# Antibody Fv variants against Aneurinibacillus ferredoxin-5

The binder, an antibody Fv, covered a surface of the 2Fe-2S ferredoxin-5 from Aneurinibacillus made up of a partly hydrophobic patch of strands, a loop bearing aspartates and prolines, and a neighbouring helical stretch. All structures and outcomes reported here were computed with a structural model and remain unconfirmed by experiment.

Target sequence: MAKVTFVPSGRSVEARQGETILRAASRARVPITQRCGGNGSCTMCKVRIDGDSKVSPPCEIEKRWISSAELARGVRLACQTKIQGTTRVSLPQSKLAAVVQAQLAEQRERREGQEKTQE

Starting design: VH: QVQLQQSGPRLVRPSQTLSLTCAISGDSVSSLYQIWSWIRQSPSRGLEWLGRTHVYWPEANKYAVSVESRITVNPDTSRNQFTLQLNSVTPEDTALYYCARAGSGFSEGFALKYWGQGTLVTVSS VL: QSALTQPASVSGSPGQSITISCTGTSSDVGGFDEVHWYQQHPDKAPKVLLYEVSERASGVSSRFSGSKSGNTASLTISGLQAEDQADYHCQSEDSDDRRVFGGGTKLTVL

Predicted complex (target, then binder):
């Protein structure tokens, strides 16, 4: 079992080795677009993986749709990426949500180590 | 804890090849996303990034224009290290050499987060 | 590719604020938010201070702040302290996926 954490939501789930990020996200109630049913024919399930995460290497389907530069920076297809250990996943968010998160982060920093802002 | 330990000669003659090694502990050179770099520092040039290597994306390897024709950076998975080879050195290659690993993306972005201890290499006859 | 331009030296008294500039081009500092600052004490390797223009590395005091306008990034140190005496280096990504450093700034605390 390995802990998978999704940001910015902060939700997490314990996943088996070999489970895909897409399935782990579903169990954690983190929405990821899943139109292709995991066959890799679309790029709607793109996520960014933290570089300290333990996941499967990119497969040939991912190499076709994602440039080498993006792969090296952690861009992956959630439907093709299998969990192998502790994993942290970033999801794209709307412009409005990003602005709100930035404002909340600024407020937390002004509190100088006080309890973090809940959302 | 990630630590980078450098080794190699401290004196190299002009026209020869400078070879340096960076041994890794607390991480693996074959970690899927980690980027392994060499940097040098001299009074006349300051800090100068020389190049980087990836184990899984050799096409993403890149070198500084100033040394591109003379440099190779290679991983060595069997010894958990990576190396710098700089051919045809001149006294202008005299510098303090560092190896480094970038951040993970979520932590410190891709700034150079972990640094070796530095190796002062003098190129002279 | 040319080094980024930093002042060679800056000085200030304890408690003051100082600013170190880092000027590049639209192909590096102006074009990318991957601008980083490193602090280097004598005989030590550089240490990440700020990354992505304004984000503080772990354990870095809120006295350190960063910003960017056009082709110039700025590092500001408020409440200057003796231990801030060090060399400061800026570094940007460029349009060819290379790293470019500034020439470095020696900060002297008077």
């Amino acid at each position: 079992m390995a802990k998978v954490t999704f940001v910015p939501s902060g939700r997490s789930v314990e996943a088996r080795q070999g489970e895909t990020i897409l399935r782990a996200a579903s169990r954690a109630r983190v929405p990821i677009t899943q139109r292709c049913g995991g066959n890799g024919s679309c790029t709607m399930c793109k996520v960014r993986i933290d570089g300290d995460s333990k996941v499967s290497p990119p497969c040939e389907i991912e190499k076709r749709w994602i440039s080498s530069a993006e792969l090296a920076r952690g861009v992956r297809l959630a439907c093709q990426t299998k969990i192998q250990g502790t994993t942290r996943v970033s999801l794209p968010q709307s412009k409005l949500a990003a602005v709100v998160q930035a404002q909340l982060a600024e407020q937390r920093e002004r509190r100088e180590g006080q309890e973090k802002t809940q959302e | 804890q990630v630590q980078l330990q450098q080794s190699g000669p401290r004196l190299v003659r002009p026209s020869q090849t400078l070879s340096l090694t960076c041994a890794i502990s607390g991480d693996s050179v074959s970690s899927l996303y980690q980027i392994w770099s060499w940097i040098r520092q001299s009074p006349s040039r300051g800090l100068e990034w020389l190049g980087r290597t990836h184990v899984y994306w050799p096409e993403a390897n890149k070198y500084a224009v100033s040394v591109e024709s003379r440099i190779t950076v290679n991983p060595d998975t069997s010894r958990n290290q990576f190396t710098l080879q700089l051919n045809s050195v001149t006294p202008e290659d005299t510098a303090l050499y560092y190896c480094a690993r970038a951040g993970s993306g979520f932590s410190e972005g891709f700034a150079l987060k972990y640094w070796g201890q530095g190796t002062l290499v003098t190129v002279s006859s | 590719q040319s080094a980024l331009t930093q002042p060679a030296s800056v000085s200030g008294s304890p408690g003051q604020s100082i600013t170190i500039s880092c000027t590049g081009t639209s192909s590096d500092v102006g074009g990318f938010d991957e601008v980083h600052w490193y602090q280097q004490h004598p005989d030590k390797a550089p240490k990440v201070l700020l990354y992505e223009v304004s984000e503080r590395a772990s354990g870095v005091s809120s006295r350190f702040s960063g910003s960017k306008s056009g082709n110039t990034a700025s590092l500001t140190i408020s409440g200057l302290q003796a231990e801030d005496q060090a060399d400061y280096h800026c570094q940007s990504e460029d349009s060819d996926d290379r790293r470019v450093f500034g020439g470095g700034t020696k900060l002297t605390v008077l």

Binder residues are labelled HC (heavy chain) or LC (light chain), and numbered residues without either label belong to the target. Numbering is sequential along each chain. Each step mutated the working design, the best variant up to that point, and was compared with it.

## Step 1: HC W57Y/S104Y

With HC W57Y/S104Y, the Fv was predicted to bind more weakly. HC Trp57 in CDR-H2 had rested against target Pro58, Leu71 and Ala72, while HC Ser104 in CDR-H3 had hydrogen-bonded to Asp50 and the Gly51 backbone. The variant could not be placed reliably. A smaller ring at the first site or crowding at the second could have been responsible.

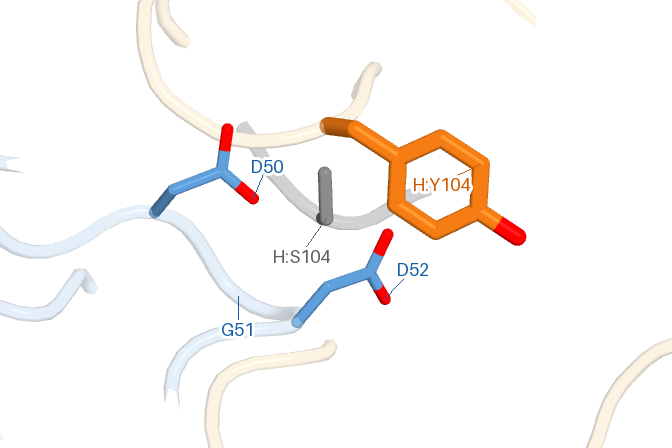
HC S104Y, with the old side chain in gray, the new one in orange and target Asp50, Gly51 and Asp52 in blue. Here and below, any dashes link polar atoms that lie close in one sampled model; a bond that most other predictions lack is treated as absent in the text.

## Step 2: HC F106D

HC F106D also weakened predicted binding. HC Phe106 in CDR-H3 had lain across target Val7, Ile49, Asp50 and Arg88 to Ser90. No dependable binding mode emerged, but aspartate probably gave up this packing while bringing a negative charge near Asp50.

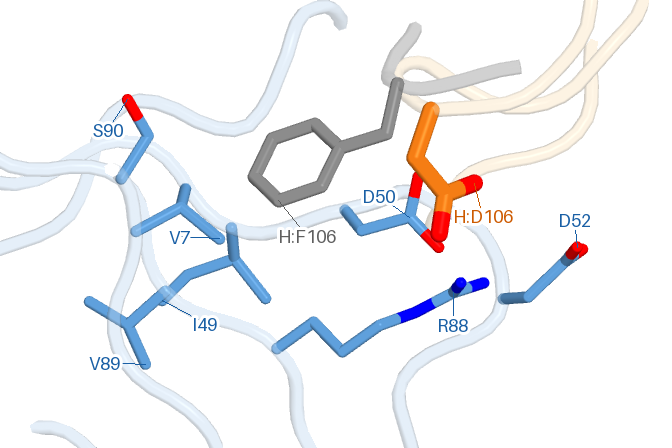
HC F106D laid onto the earlier pose, among target Val7, Ile49, Asp50 and Arg88 to Ser90.

## Step 3: HC F110Y

The HC F110Y variant was predicted to bind more tightly and became the working design. HC Phe110 in CDR-H3 had leaned on target Arg73 in the helical stretch. Tyrosine kept that contact and added a hydrogen bond to the Arg73 backbone, so its hydroxyl was the likely source of the gain.

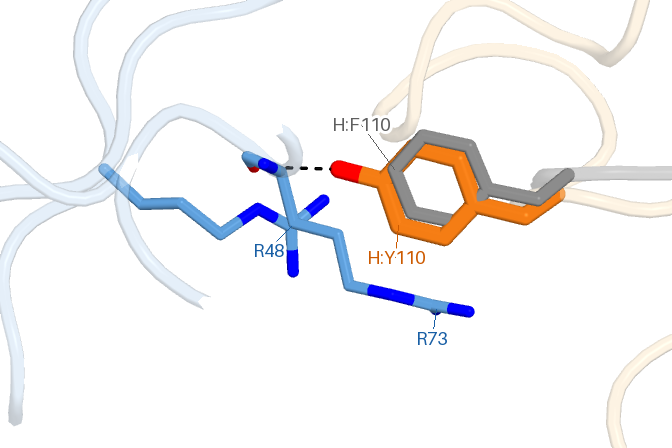
HC F110Y beside target Arg48 and Arg73.

## Step 4: HC H54N/Y110F

HC H54N/Y110F gave a design predicted to bind much more weakly, with its position on the target unresolved. It removed the hydroxyl just gained and replaced HC His54 in CDR-H2, which had only grazed Ala72. The loss exceeded the gain in step 3, suggesting that the histidine mattered too.

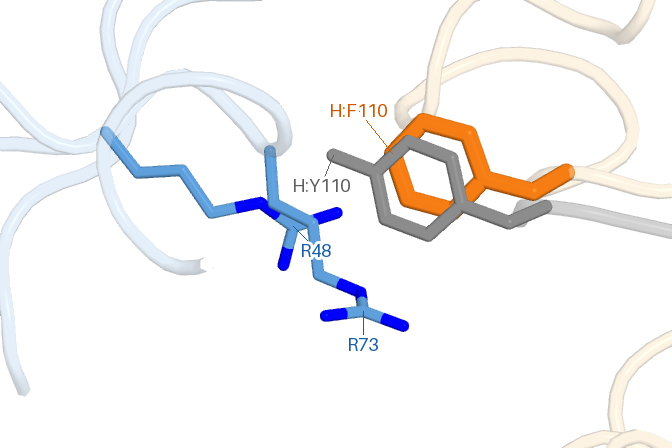
HC Y110F near target Arg48 and Arg73.

## Step 5: HC F106Y/LC E93Q

Predicted binding fell sharply with HC F106Y/LC E93Q. HC Phe106 had fitted against the strand patch, whereas LC Glu93 in CDR-L3 had only brushed Arg73. Burying a hydroxyl without a partner is costly and may explain the result, although the variant's geometry was uncertain and neither mutation was tested alone.

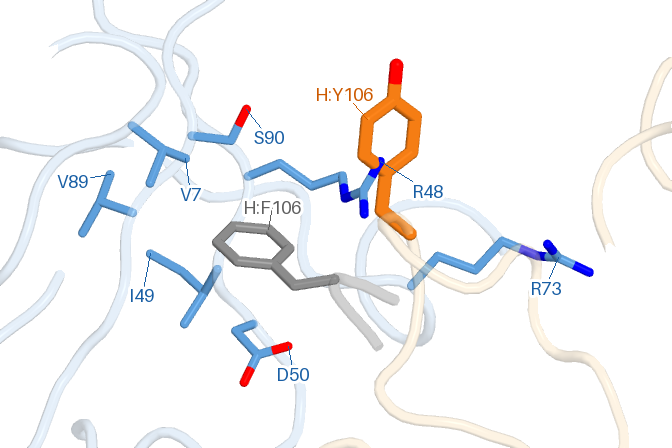
HC F106Y overlaid on the earlier pose, with target Val7, Arg48, Ile49, Asp50, Val89 and Ser90.

## Step 6: HC L32Q

HC L32Q alone left the Fv predicted to bind far more weakly. HC Leu32 in CDR-H1 had made nonpolar contacts with Val55 and Pro57 in the target loop. The variant had no well-defined placement, but a polar amide was presumably a poor substitute against these hydrophobic side chains.

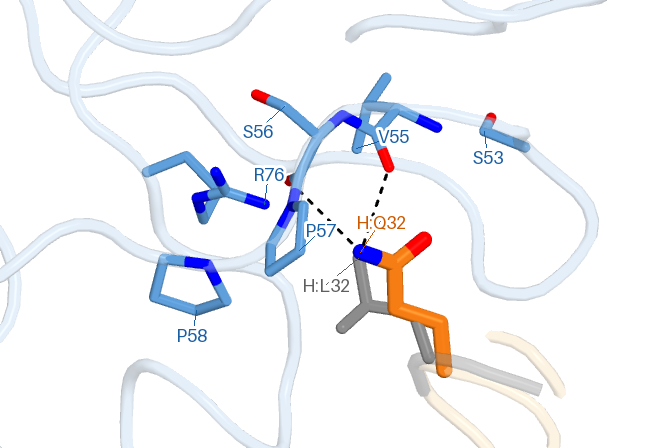
HC L32Q next to target Val55, Ser56, Pro57 and Pro58.

## Step 7: HC Q34R/A60F

The Fv carrying HC Q34R/A60F was predicted to bind more tightly, and both mutations were kept. In CDR-H1, HC Arg34 preserved the glutamine's hydrogen bond to the Gly51 backbone and replaced its hydrogen bond to Asp52 with a salt bridge. In CDR-H2, HC Phe60 reached Ala69 and Ala72, where alanine had made no lasting contact.

Either the charge pairing or the added nonpolar packing could have driven the gain. It came despite the loss of the HC Glu59 hydrogen bond to Ser68, the HC Arg101 salt bridge to Asp52 and the HC Phe106 contact with Ile49.

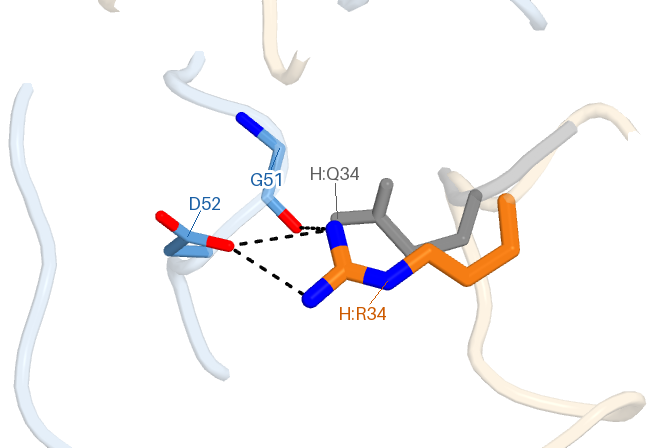
HC Q34R with target Gly51 and Asp52.

## Step 8: HC Y33D/LC E34R

Much weaker binding was predicted for HC Y33D/LC E34R, which yielded no trustworthy complex. HC Tyr33 in CDR-H1 had nestled against Ile49, Gly51 and Gly74 and hydrogen-bonded to Arg76. LC Glu34 in CDR-L1 had formed a salt bridge with Arg73. Losing the ring and turning a charge attraction into a repulsion were both plausible causes.

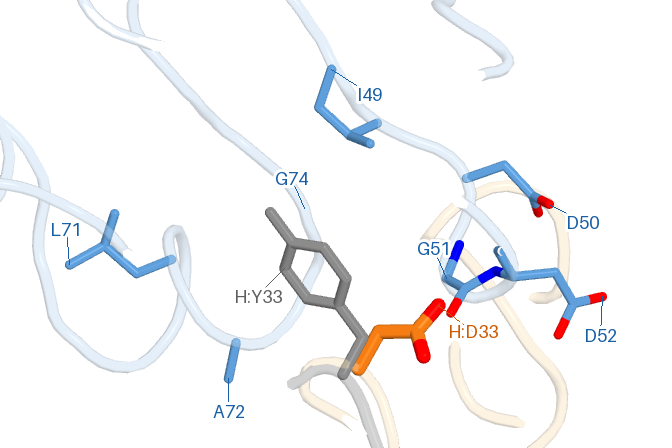
HC Y33D laid onto the earlier pose, near target Ile49, Asp50, Gly51, Asp52 and Gly74.

## Step 9: HC Y56Q

The HC Y56Q variant was predicted to bind more weakly. Both tyrosine and glutamine at this CDR-H2 position made only marginal contact with Pro57, so the contacts did not explain the difference.

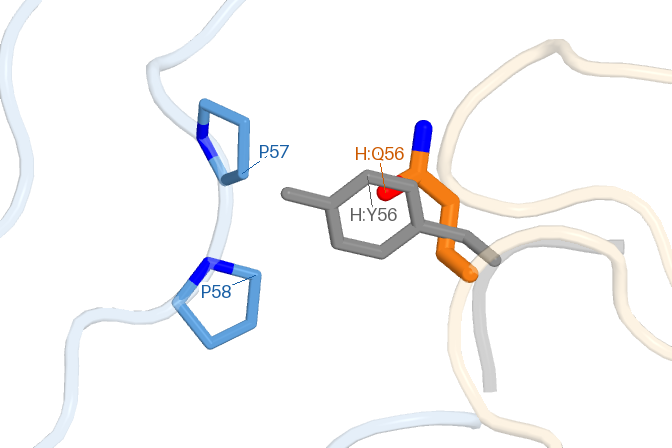
HC Y56Q beside target Pro57 and Pro58.

## Step 10: LC E93R

LC E93R was predicted to tighten binding and entered the working design. LC Glu93 had by then formed a salt bridge with target Arg73. The arginine instead lay against Arg73, bringing two positive charges together, so local electrostatics did not account for the gain.

The benefit may have come from this packing or from adjustments in CDR-H3. There, HC Phe106 regained Ile49 and HC Ser107 formed backbone and side-chain hydrogen bonds with Asp50, while HC Ser104 lost its bonds to Asp50 and Gly51.

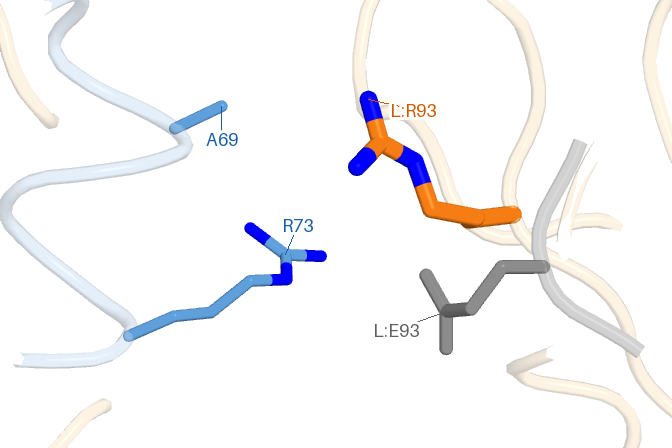
LC E93R with target Ala69 and Arg73.

## Step 11: HC Y33K/S107N

With HC Y33K/S107N, the Fv was predicted to bind far more weakly, and its orientation was unclear. Lysine removed the HC Tyr33 ring and may have put a positive charge near Arg76. Asparagine may have been too large to reproduce the HC Ser107 bonds to Asp50. The two effects could not be separated.

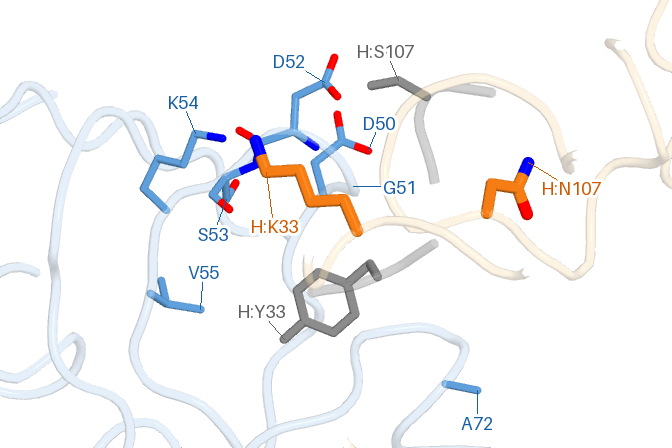
HC Y33K/S107N superimposed on the earlier pose, with target Asp50 to Val55 and Ala72.

## Step 12: HC F106V

HC F106V caused a large drop in predicted binding. Valine kept the backbone hydrogen bond and packing with Asp50 but reached none of the strand residues, suggesting that the ring's broad coverage was what counted.

Elsewhere, HC Leu32 lost Pro57, HC Phe60 lost Ser68, HC Ser107 lost its backbone bond to Asp50, and HC Arg52 approached the like-charged Arg73. A new HC Glu59 contact with Ser68 and a restored HC Ser104 bond to Asp50 did not compensate.

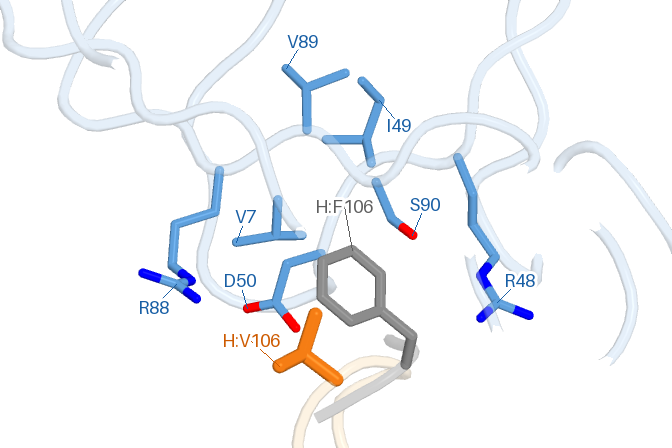
HC F106V among target Val7, Arg48 to Asp50 and Arg88 to Ser90.

## Step 13: HC Y33I/LC R93A

The HC Y33I/LC R93A variant was predicted to bind much more weakly and could not be positioned with confidence. Isoleucine, although hydrophobic, offered neither the flat ring of HC Tyr33 nor a hydroxyl for Arg76. Alanine was probably too short to meet Arg73 as LC Arg93 had. Either loss may have contributed.

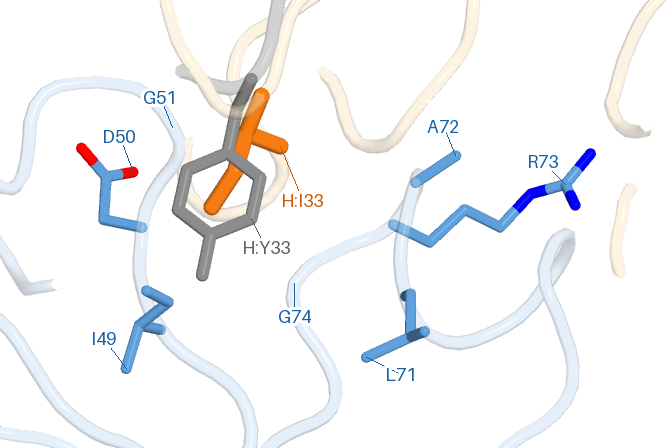
HC Y33I near target Ile49 to Gly51 and Leu71 to Gly74.

## Step 14: HC E59Q/LC D97W

For HC E59Q/LC D97W, the prediction was far weaker binding. HC Glu59 in CDR-H2 had paired with Lys63, and LC Asp97 in CDR-L3 had paired with Arg73 while touching Ala69. The new arrangement was uncertain, but removing both acids would have broken these salt bridges, and tryptophan may also have crowded the helix.

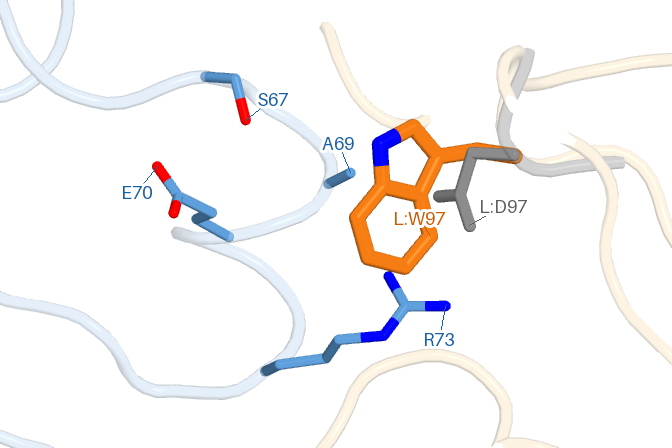
LC D97W overlaid on the earlier pose, with target Ser67, Ala69, Glu70 and Arg73.

## Step 15: HC S107K

HC S107K greatly weakened predicted binding and left no credible model of the complex. Although lysine could in principle pair with Asp50, its length probably disrupted the close hydrogen bonds that serine had made there. Nearby Arg88 may also have repelled it.

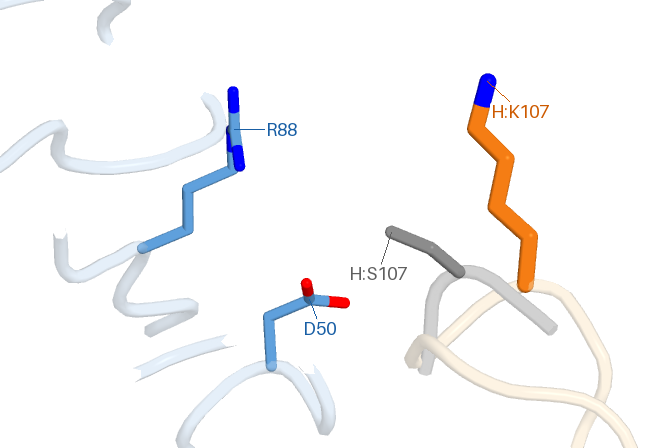
HC S107K beside target Asp50 and Arg88.

## Step 16: HC Y110R

The Fv with HC Y110R was predicted to bind much more weakly. HC Tyr110 had rested on Arg73 and hydrogen-bonded both to its backbone and to Arg48. The variant's contacts could not be established, but a positive side chain between two target arginines was likely unfavorable.

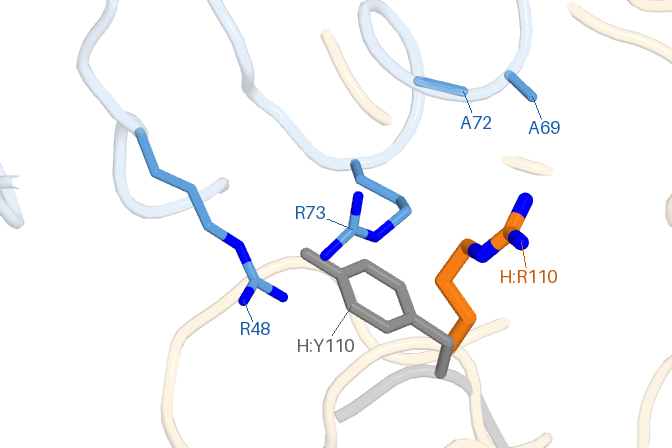
HC Y110R with target Arg48, Ala69, Ala72 and Arg73.

## The final design: HC Q34R/A60F/F110Y with LC E93R

The best design combined the mutations from steps 3, 7 and 10. It was predicted to bind far more tightly than the starting design, and its interface was modelled with moderate confidence.

Final design: VH: QVQLQQSGPRLVRPSQTLSLTCAISGDSVSSLYRIWSWIRQSPSRGLEWLGRTHVYWPEFNKYAVSVESRITVNPDTSRNQFTLQLNSVTPEDTALYYCARAGSGFSEGYALKYWGQGTLVTVSS VL: QSALTQPASVSGSPGQSITISCTGTSSDVGGFDEVHWYQQHPDKAPKVLLYEVSERASGVSSRFSGSKSGNTASLTISGLQAEDQADYHCQSRDSDDRRVFGGGTKLTVL

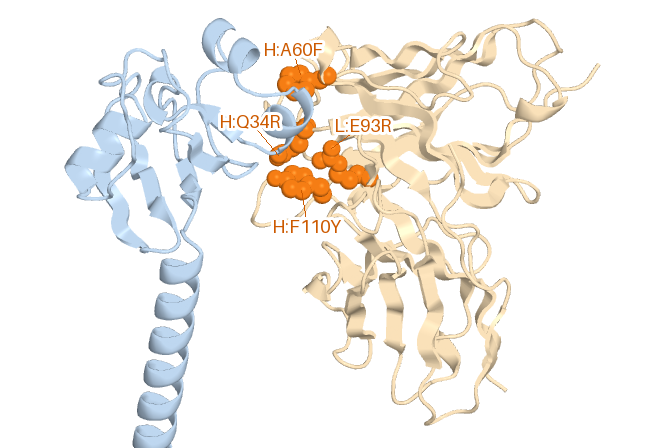
The final complex, with the target in pale blue, the binder in pale orange and the side chains that differ from the start as orange spheres.

## What the target wants from a binder

On the strand patch and loop, the predictions favored phenylalanine at HC 106, a hydrophobic residue such as leucine at HC 32, and a small hydrogen-bonding serine at HC 107 beside Asp50. Between Arg48 and Arg73, they favored tyrosine at HC 110, which supplied both a ring and a hydroxyl. Arginine was preferred to glutamate at LC 93, for reasons that remained unclear.

Evidence from paired mutations was less specific. It supported tyrosine at HC 33, arginine at HC 34 facing Asp52, large aromatic rings at HC 57 and HC 60, and acids at HC 59, LC 34 and LC 97 facing Lys63 and Arg73.

The predictions argued most directly against a small or acidic residue at HC 106, glutamine at HC 32 or HC 56, and long, positively charged side chains at HC 107 or HC 110.